# Nanobody substitutions against a DUF5659 protein

The target is a DUF5659 domain-containing protein from Lachnospiraceae.

Target sequence: MVSSNITGKKYDPASVAYIANIKQSYLYLRNNANLLDILYTNTKSGSLVFVFEKNDQLKELYELWNRHELV

Starting nanobody, numbered sequentially along the chain: EVQLVESGGGLVQAGGSLRLSCAASGRLDDIVVMGWFRQAPGKERTFVARIILVVGVTYYADSVKGRFTISRDNAKNTVYLQMNSLKPEDTAIYYCAAGYASFSEDDFDYWGQGTQVTVSS

The predicted pose of the binder on its target:
Amino acid sequence: MVSSNITGKKYDPASVAYIANIKQSYLYLRNNANLLDILYTNTKSGSLVFVFEKNDQLKELYELWNRHELV
Amino acid sequence: EVQLVESGGGLVQAGGSLRLSCAASGRLDDIVVMGWFRQAPGKERTFVARIILVVGVTYYADSVKGRFTISRDNAKNTVYLQMNSLKPEDTAIYYCAAGYASFSEDDFDYWGQGTQVTVSS
């Protein structure tokens, strides 16, 4: 288990979803996905990685996103 | 938009070691996971290992646990597969893969052309 300094939530880092695409992450949040953490990469591009709880809701959002239907 | 180039394959005696490398280039901003798959002759491509680039969390197929180690060098956009205690059944084409999400072990969007690993008895 790790604790997020961003959300204060605890989670198992092996049992979650990691999303770097900003539009995808925004749409997940707009649709009430459970955000667990936000990480900053130390790569040269320097991007954010959004960490979400894996549950039935997120699976549905993932499928909608892949079909280009998530709004 | 993402290119993956594998290297390090070859012929090795059983019990030996090889290290595979996969260099990623292109638009990598949204890539969160990289991994390795393998395909033996006449068989389906199967999962070997993956790593979550931002946190270094790793996953392995049961058949390679304790023998193979996936690692990363984020500064070079490169992942490695250290293969120890090699067996003839490890003989396969090894493919590097990269993905935008880490929802499951099937979440890979880009694939390299593969590198041959042959383990002789």

All structures and binding effects here are inferred by computation, not observed in experiments.

Step 1. What do I52H and V57K, both in the nanobody's CDR2, do to the starting design? Prediction: They make it a much poorer predicted binder. I52 originally rests against the target's strand residue Y18, and V57 against its loop residues P13 and A14. The variant has no reliable pose. Polar groups may suit these nonpolar contacts badly, though neither substitution is tested alone.

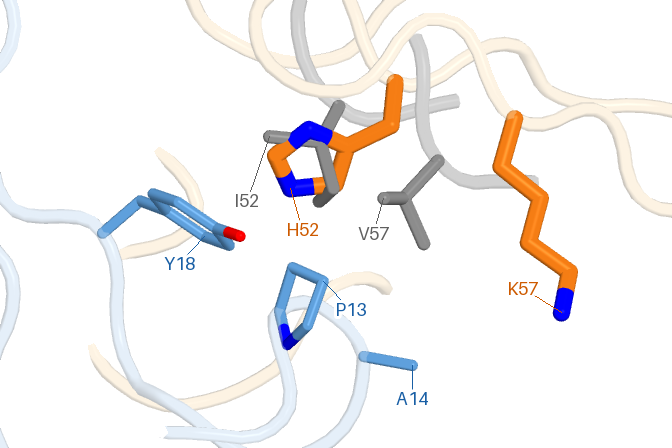
V57K and I52H near target P13, A14 and Y18, with old side chains gray, new ones orange and target residues blue. Dashes in these pictures mark polar contacts in a single prediction; only those that persist from model to model count as bonds in the text.

Step 2. How does the design fare with D30N and V32T in CDR1? Prediction: It becomes a poorer predicted binder. Both original residues touch target A20, and V32 also meets Y18. Threonine puts a hydroxyl in place of a methyl, perhaps weakening that packing, but the variant's placement is too uncertain to tell.

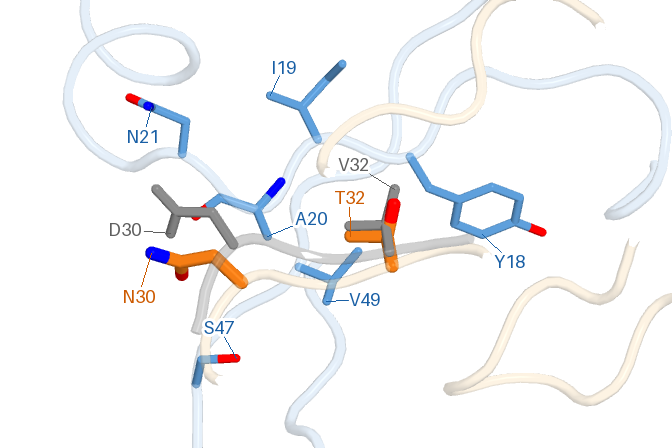
V32T and D30N with target Y18, A20 and V49.

Step 3. What follows from V54T in CDR2 with Y100F in CDR3? Prediction: The result is a poorer predicted binder. V54 lies against target L39, T41 and V49, and the more polar threonine loses L39. Position 100 only grazes the target with either ring, so reduced hydrophobic contact at 54 is a plausible cause.

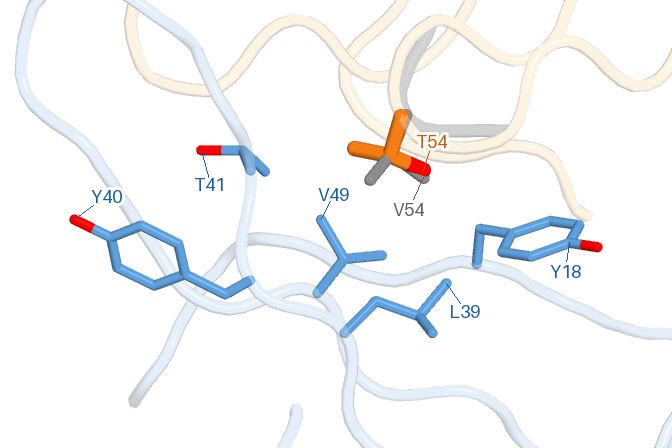
V54T with target L39, T41 and V49.

Step 4. What is the effect of S102L and D107E in CDR3? Prediction: This pair gives a poorer predicted binder. S102 hydrogen-bonds to the backbone of target Y18, and D107 to Y62 on a target helix. Larger side chains might disturb these bonds, but the model cannot settle on a pose.

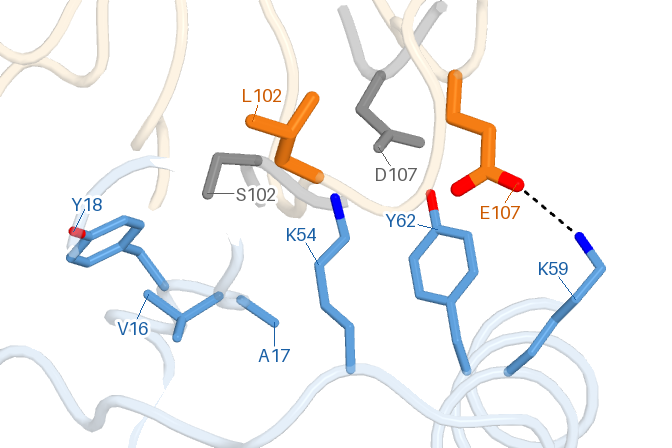
S102L and D107E with target Y18 and Y62.

Step 5. What does S102A do on its own? Prediction: The variant is about as good a predicted binder as the start, which remains the best design so far. Alanine still contacts target Y18 and bonds to it backbone to backbone, so the serine hydroxyl appears dispensable.

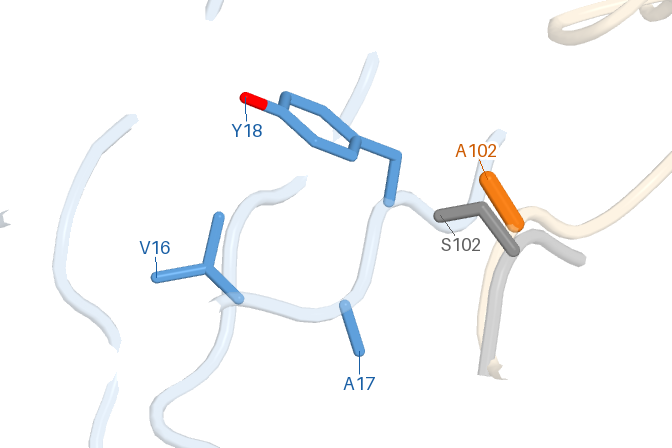
S102A beside target V16, A17 and Y18.

Step 6. How does F103W in CDR3 compare? Prediction: It is neither a better nor a poorer predicted binder, and is not kept. Like phenylalanine, tryptophan lies against the target's helical L58, K59 and Y62 while its backbone bonds to K54. The larger ring adds packing on K54 without evident benefit.

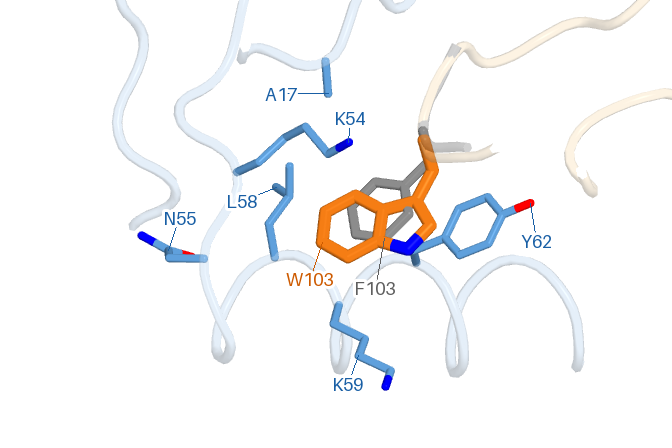
F103W with target K54, L58, K59 and Y62.

Step 7. What happens with F103D and D107I? Prediction: A poorer predicted binder results. Aspartate at 103 keeps contact with target Y62 but loses L58, K59 and the backbone bond to K54. Isoleucine at 107 touches Y62 but cannot hydrogen-bond to it. Either loss could matter.

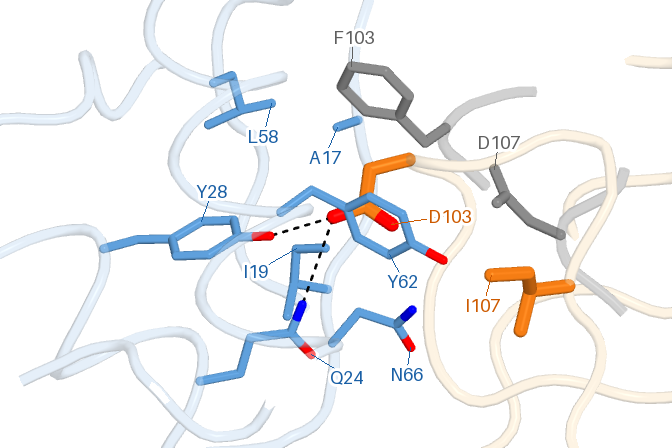
F103D and D107I with target L58 and Y62.

Step 8. What does V55W in CDR2 do? Prediction: It yields a poorer predicted binder. Valine sits against target Y18, whereas the tryptophan variant cannot be placed with confidence. Both residues are hydrophobic, which suggests a problem of size or shape.

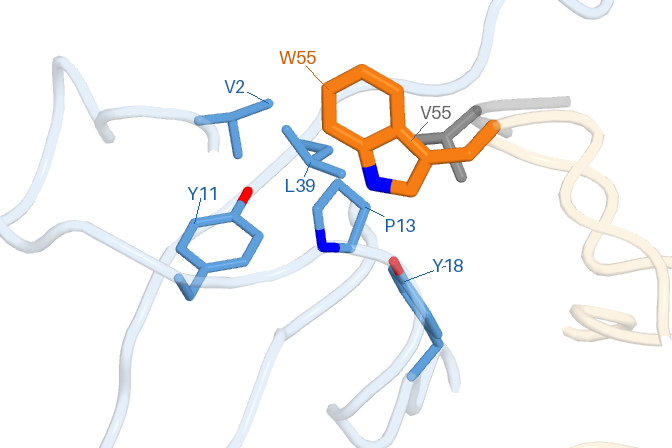
V55W near target P13, Y18 and L39.

Step 9. How do Y100L and S102P affect the design? Prediction: Together they make a much poorer predicted binder. Y100 only brushes target Y18, I19 and A20, while S102 bonds to the Y18 backbone. Proline has no hydrogen-bond donor and constrains the loop, a possible explanation, although no dependable pose is available to check it.

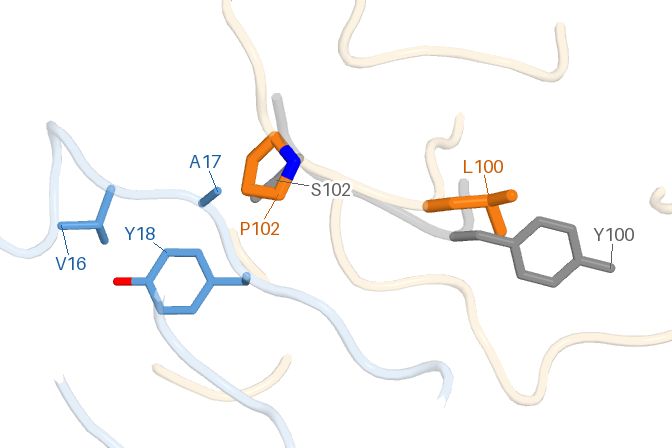
S102P and Y100L near target V16, A17 and Y18.

Step 10. What comes of V54I with Y100E? Prediction: This is a better predicted binder, and it becomes the best design so far. Isoleucine keeps valine's contacts with target L39, T41 and V49, and its extra carbon may fill the patch more fully. Glutamate, like tyrosine, only skims Y18, I19 and A20. These similar contacts do not reveal which substitution helps.

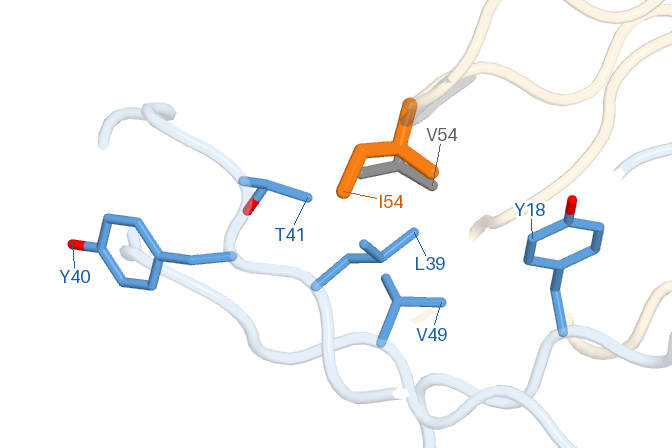
V54I with target L39, Y40, T41 and V49.

Step 11. With I54 and E100 in place, what do I52F and V57Y do? Prediction: They produce a much poorer predicted binder. Rings replace the compact side chains that meet target Y18, P13 and A14, and no convincing pose emerges. As in step 1, these sites may need their original shapes.

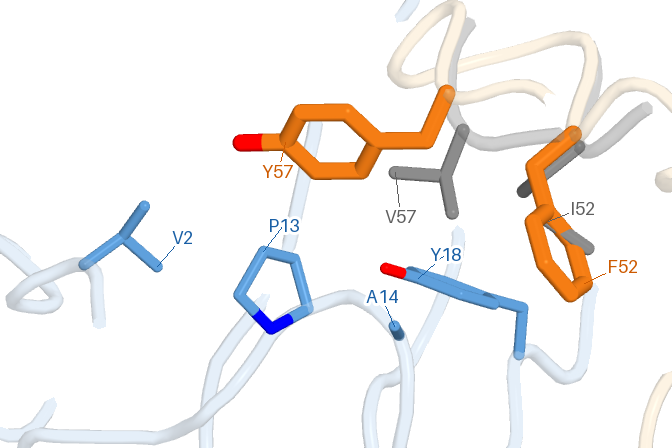
V57Y and I52F with target P13, A14 and Y18.

Step 12. What about I52Y with D107F? Prediction: The variant is a much poorer predicted binder than the best design so far. Tyrosine adds bulk where I52 meets target Y18, and phenylalanine cannot make D107's hydrogen bond to target Y62. With the pose unresolved, both remain suspects.

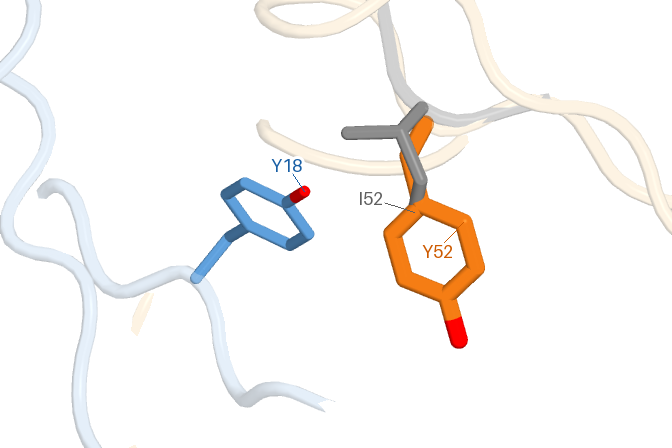
I52Y beside target Y18, with the variant laid onto the earlier design's pose.

Step 13. How does the design respond to D30S and F103R? Prediction: It is a much poorer predicted binder. D30 contacts target A20 and N21, whereas serine hardly reaches A20. Arginine at 103 keeps Y62 and the backbone bond to K54, but trades L58 and K59 for A17. A positive charge may fit badly on this lysine-flanked, partly hydrophobic surface.

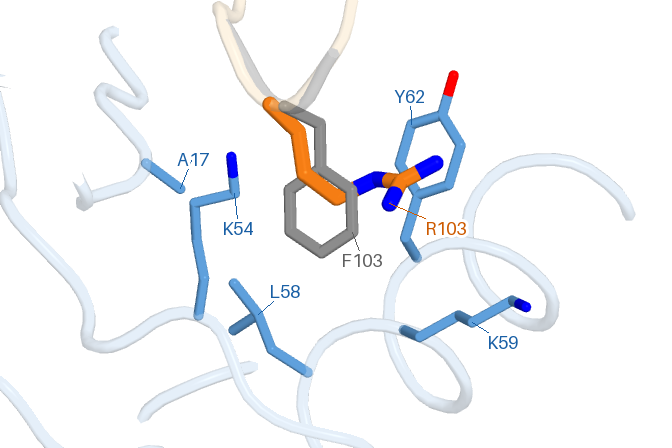
F103R with target A17, K54, L58, K59 and Y62.

Step 14. What is the outcome of V57P and Y59K in CDR2? Prediction: The design becomes a poorer predicted binder. Proline preserves contact with target P13 and A14, but lysine loses Y59's packing and hydrogen bond to A14. Nanobody R50 now bonds to A14's backbone, while CDR1 loses contacts with target S47, A20 and V49. The rearrangement apparently does not compensate.

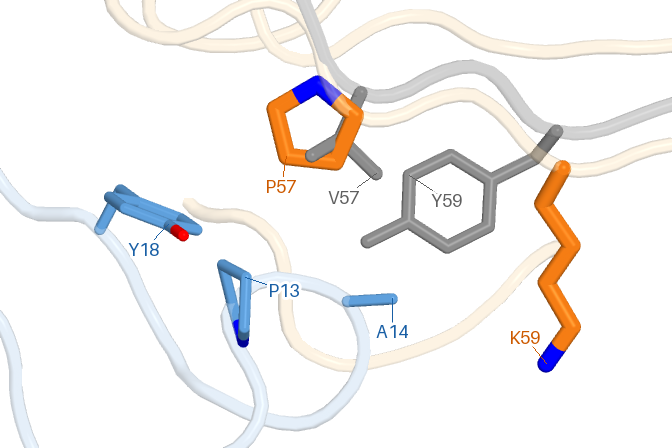
V57P and Y59K with target P13, A14 and Y18.

Step 15. What do I52L and I54F do? Prediction: They give a much poorer predicted binder. Leucine still meets target Y18, and phenylalanine keeps T41 and V49 but loses L39, as threonine did in step 3. Nanobody D29 also loses its backbone bond to target S47. Hydrophobicity alone seems insufficient without the matching shape.

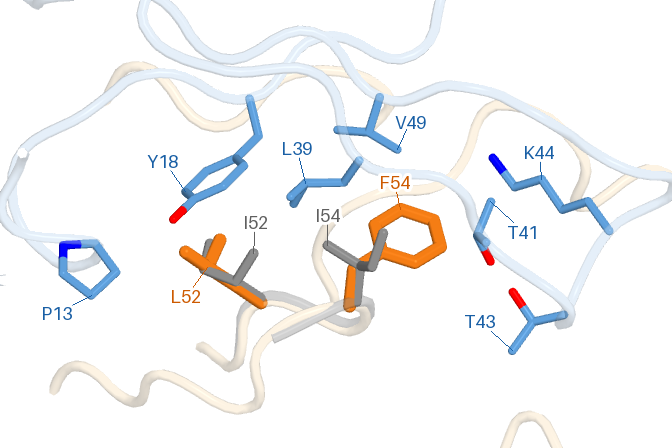
I54F and I52L with target Y18, L39, T41 and V49.

Step 16. How do V55L and F103S fare together? Prediction: The pair makes a much poorer predicted binder. Leucine changes the shape presented to target Y18, and serine removes the ring that covers target L58, K59 and Y62. Losing that ring is a plausible cause, but there is no trustworthy pose and V55L could contribute.

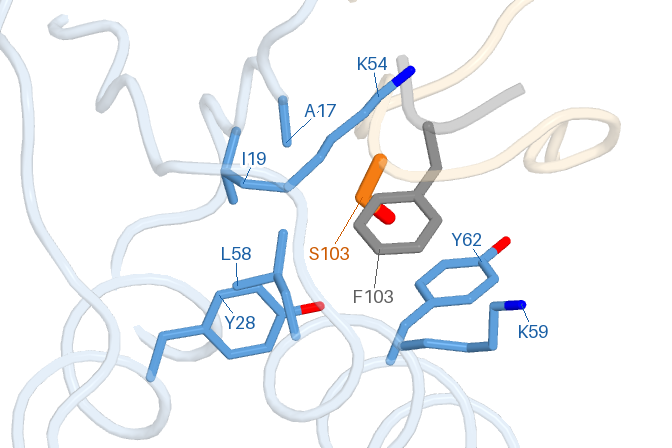
F103S with target K54, L58, K59 and Y62.

Step 17. What results from D30N with F103Y? Prediction: The variant is a better predicted binder, and both substitutions are carried forward. Tyrosine retains phenylalanine's contacts and adds packing on target K54, while N30 loses target N21 and only grazes A20. Nanobody E100 gains hydrogen bonds to N21, and A101 meets target I19. Tryptophan also reached K54 without benefit, so that contact alone is an unlikely explanation, and neither substitution can be credited separately.

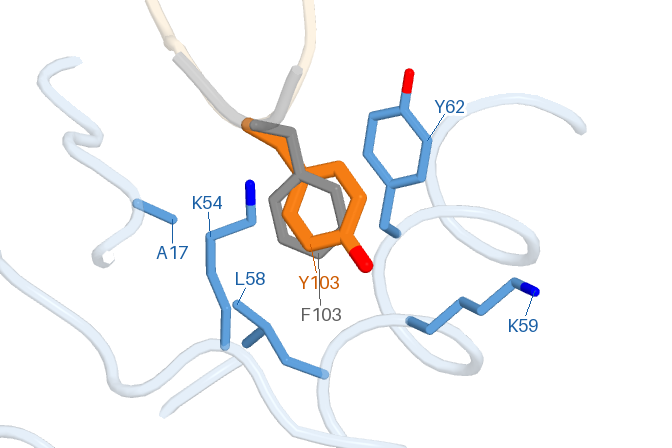
F103Y with target K54, L58, K59 and Y62.

Step 18. What does V57F do to the best design so far? Prediction: It leaves a much poorer predicted binder. The ring still touches target P13 and A14, but contacts shift elsewhere: nanobody E100 loses its backbone bond to target N21, and A101 loses I19. This lone substitution suggests that bulk at 57 alters how the whole nanobody sits.

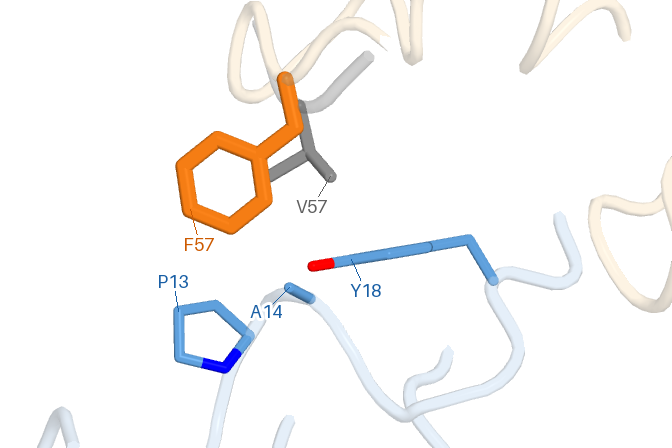
V57F with target P13, A14 and Y18.

Step 19. What is the effect of A101Q in CDR3? Prediction: It makes a better predicted binder and is kept. Alanine touches target I19, whereas glutamine reaches the helices, hydrogen-bonding to Q24 and N66 and resting against Y62. Its amide can both donate and accept hydrogen bonds, and these new interactions seem to outweigh the loss of E100's bonds to target N21.

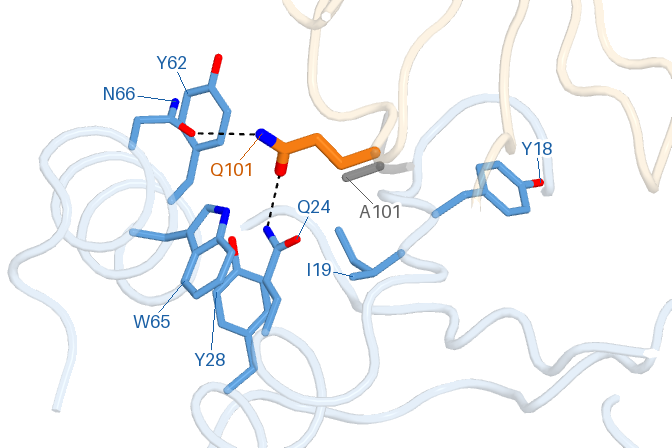
A101Q with target I19, Q24, Y62 and N66.

The best design overall carries D30N, V54I, Y100E, A101Q and F103Y. It is a much better predicted binder than the start, with a confidently modelled interface.

Final sequence: EVQLVESGGGLVQAGGSLRLSCAASGRLDNIVVMGWFRQAPGKERTFVARIILIVGVTYYADSVKGRFTISRDNAKNTVYLQMNSLKPEDTAIYYCAAGEQSYSEDDFDYWGQGTQVTVSS

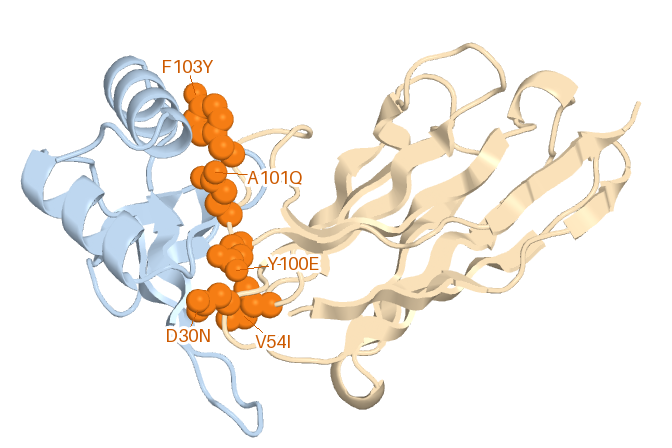
The whole final complex, with the target pale blue, the nanobody pale orange and side chains that differ from the start as orange spheres.

Against the target's strands and neighboring loops, the predictions favor compact, branched hydrophobic side chains: nanobody I52 and V55 on Y18, I54 on L39, Y40, T41 and V49, V57 on P13 and A14, and V32 on A20 and V49. Nanobody Y59 adds a hydrogen bond to the backbone of target A14. Position 102 appears to need a small residue, serine or alanine, that can pair with the backbone of target Y18.

Against the helices, they favor an aromatic ring at 103 covering target L58, K59 and Y62, glutamine at 101 bonding to Q24 and N66, and aspartate at 107 bonding to Y62.

The clearest changes to avoid are the large rings tested alone, phenylalanine at 57 and tryptophan at 55. The predictions also disfavor replacing I52, Y59 or D107, putting threonine or phenylalanine at 54, leucine or proline at 102, or removing the ring at 103, though those lessons come from paired substitutions and are less certain.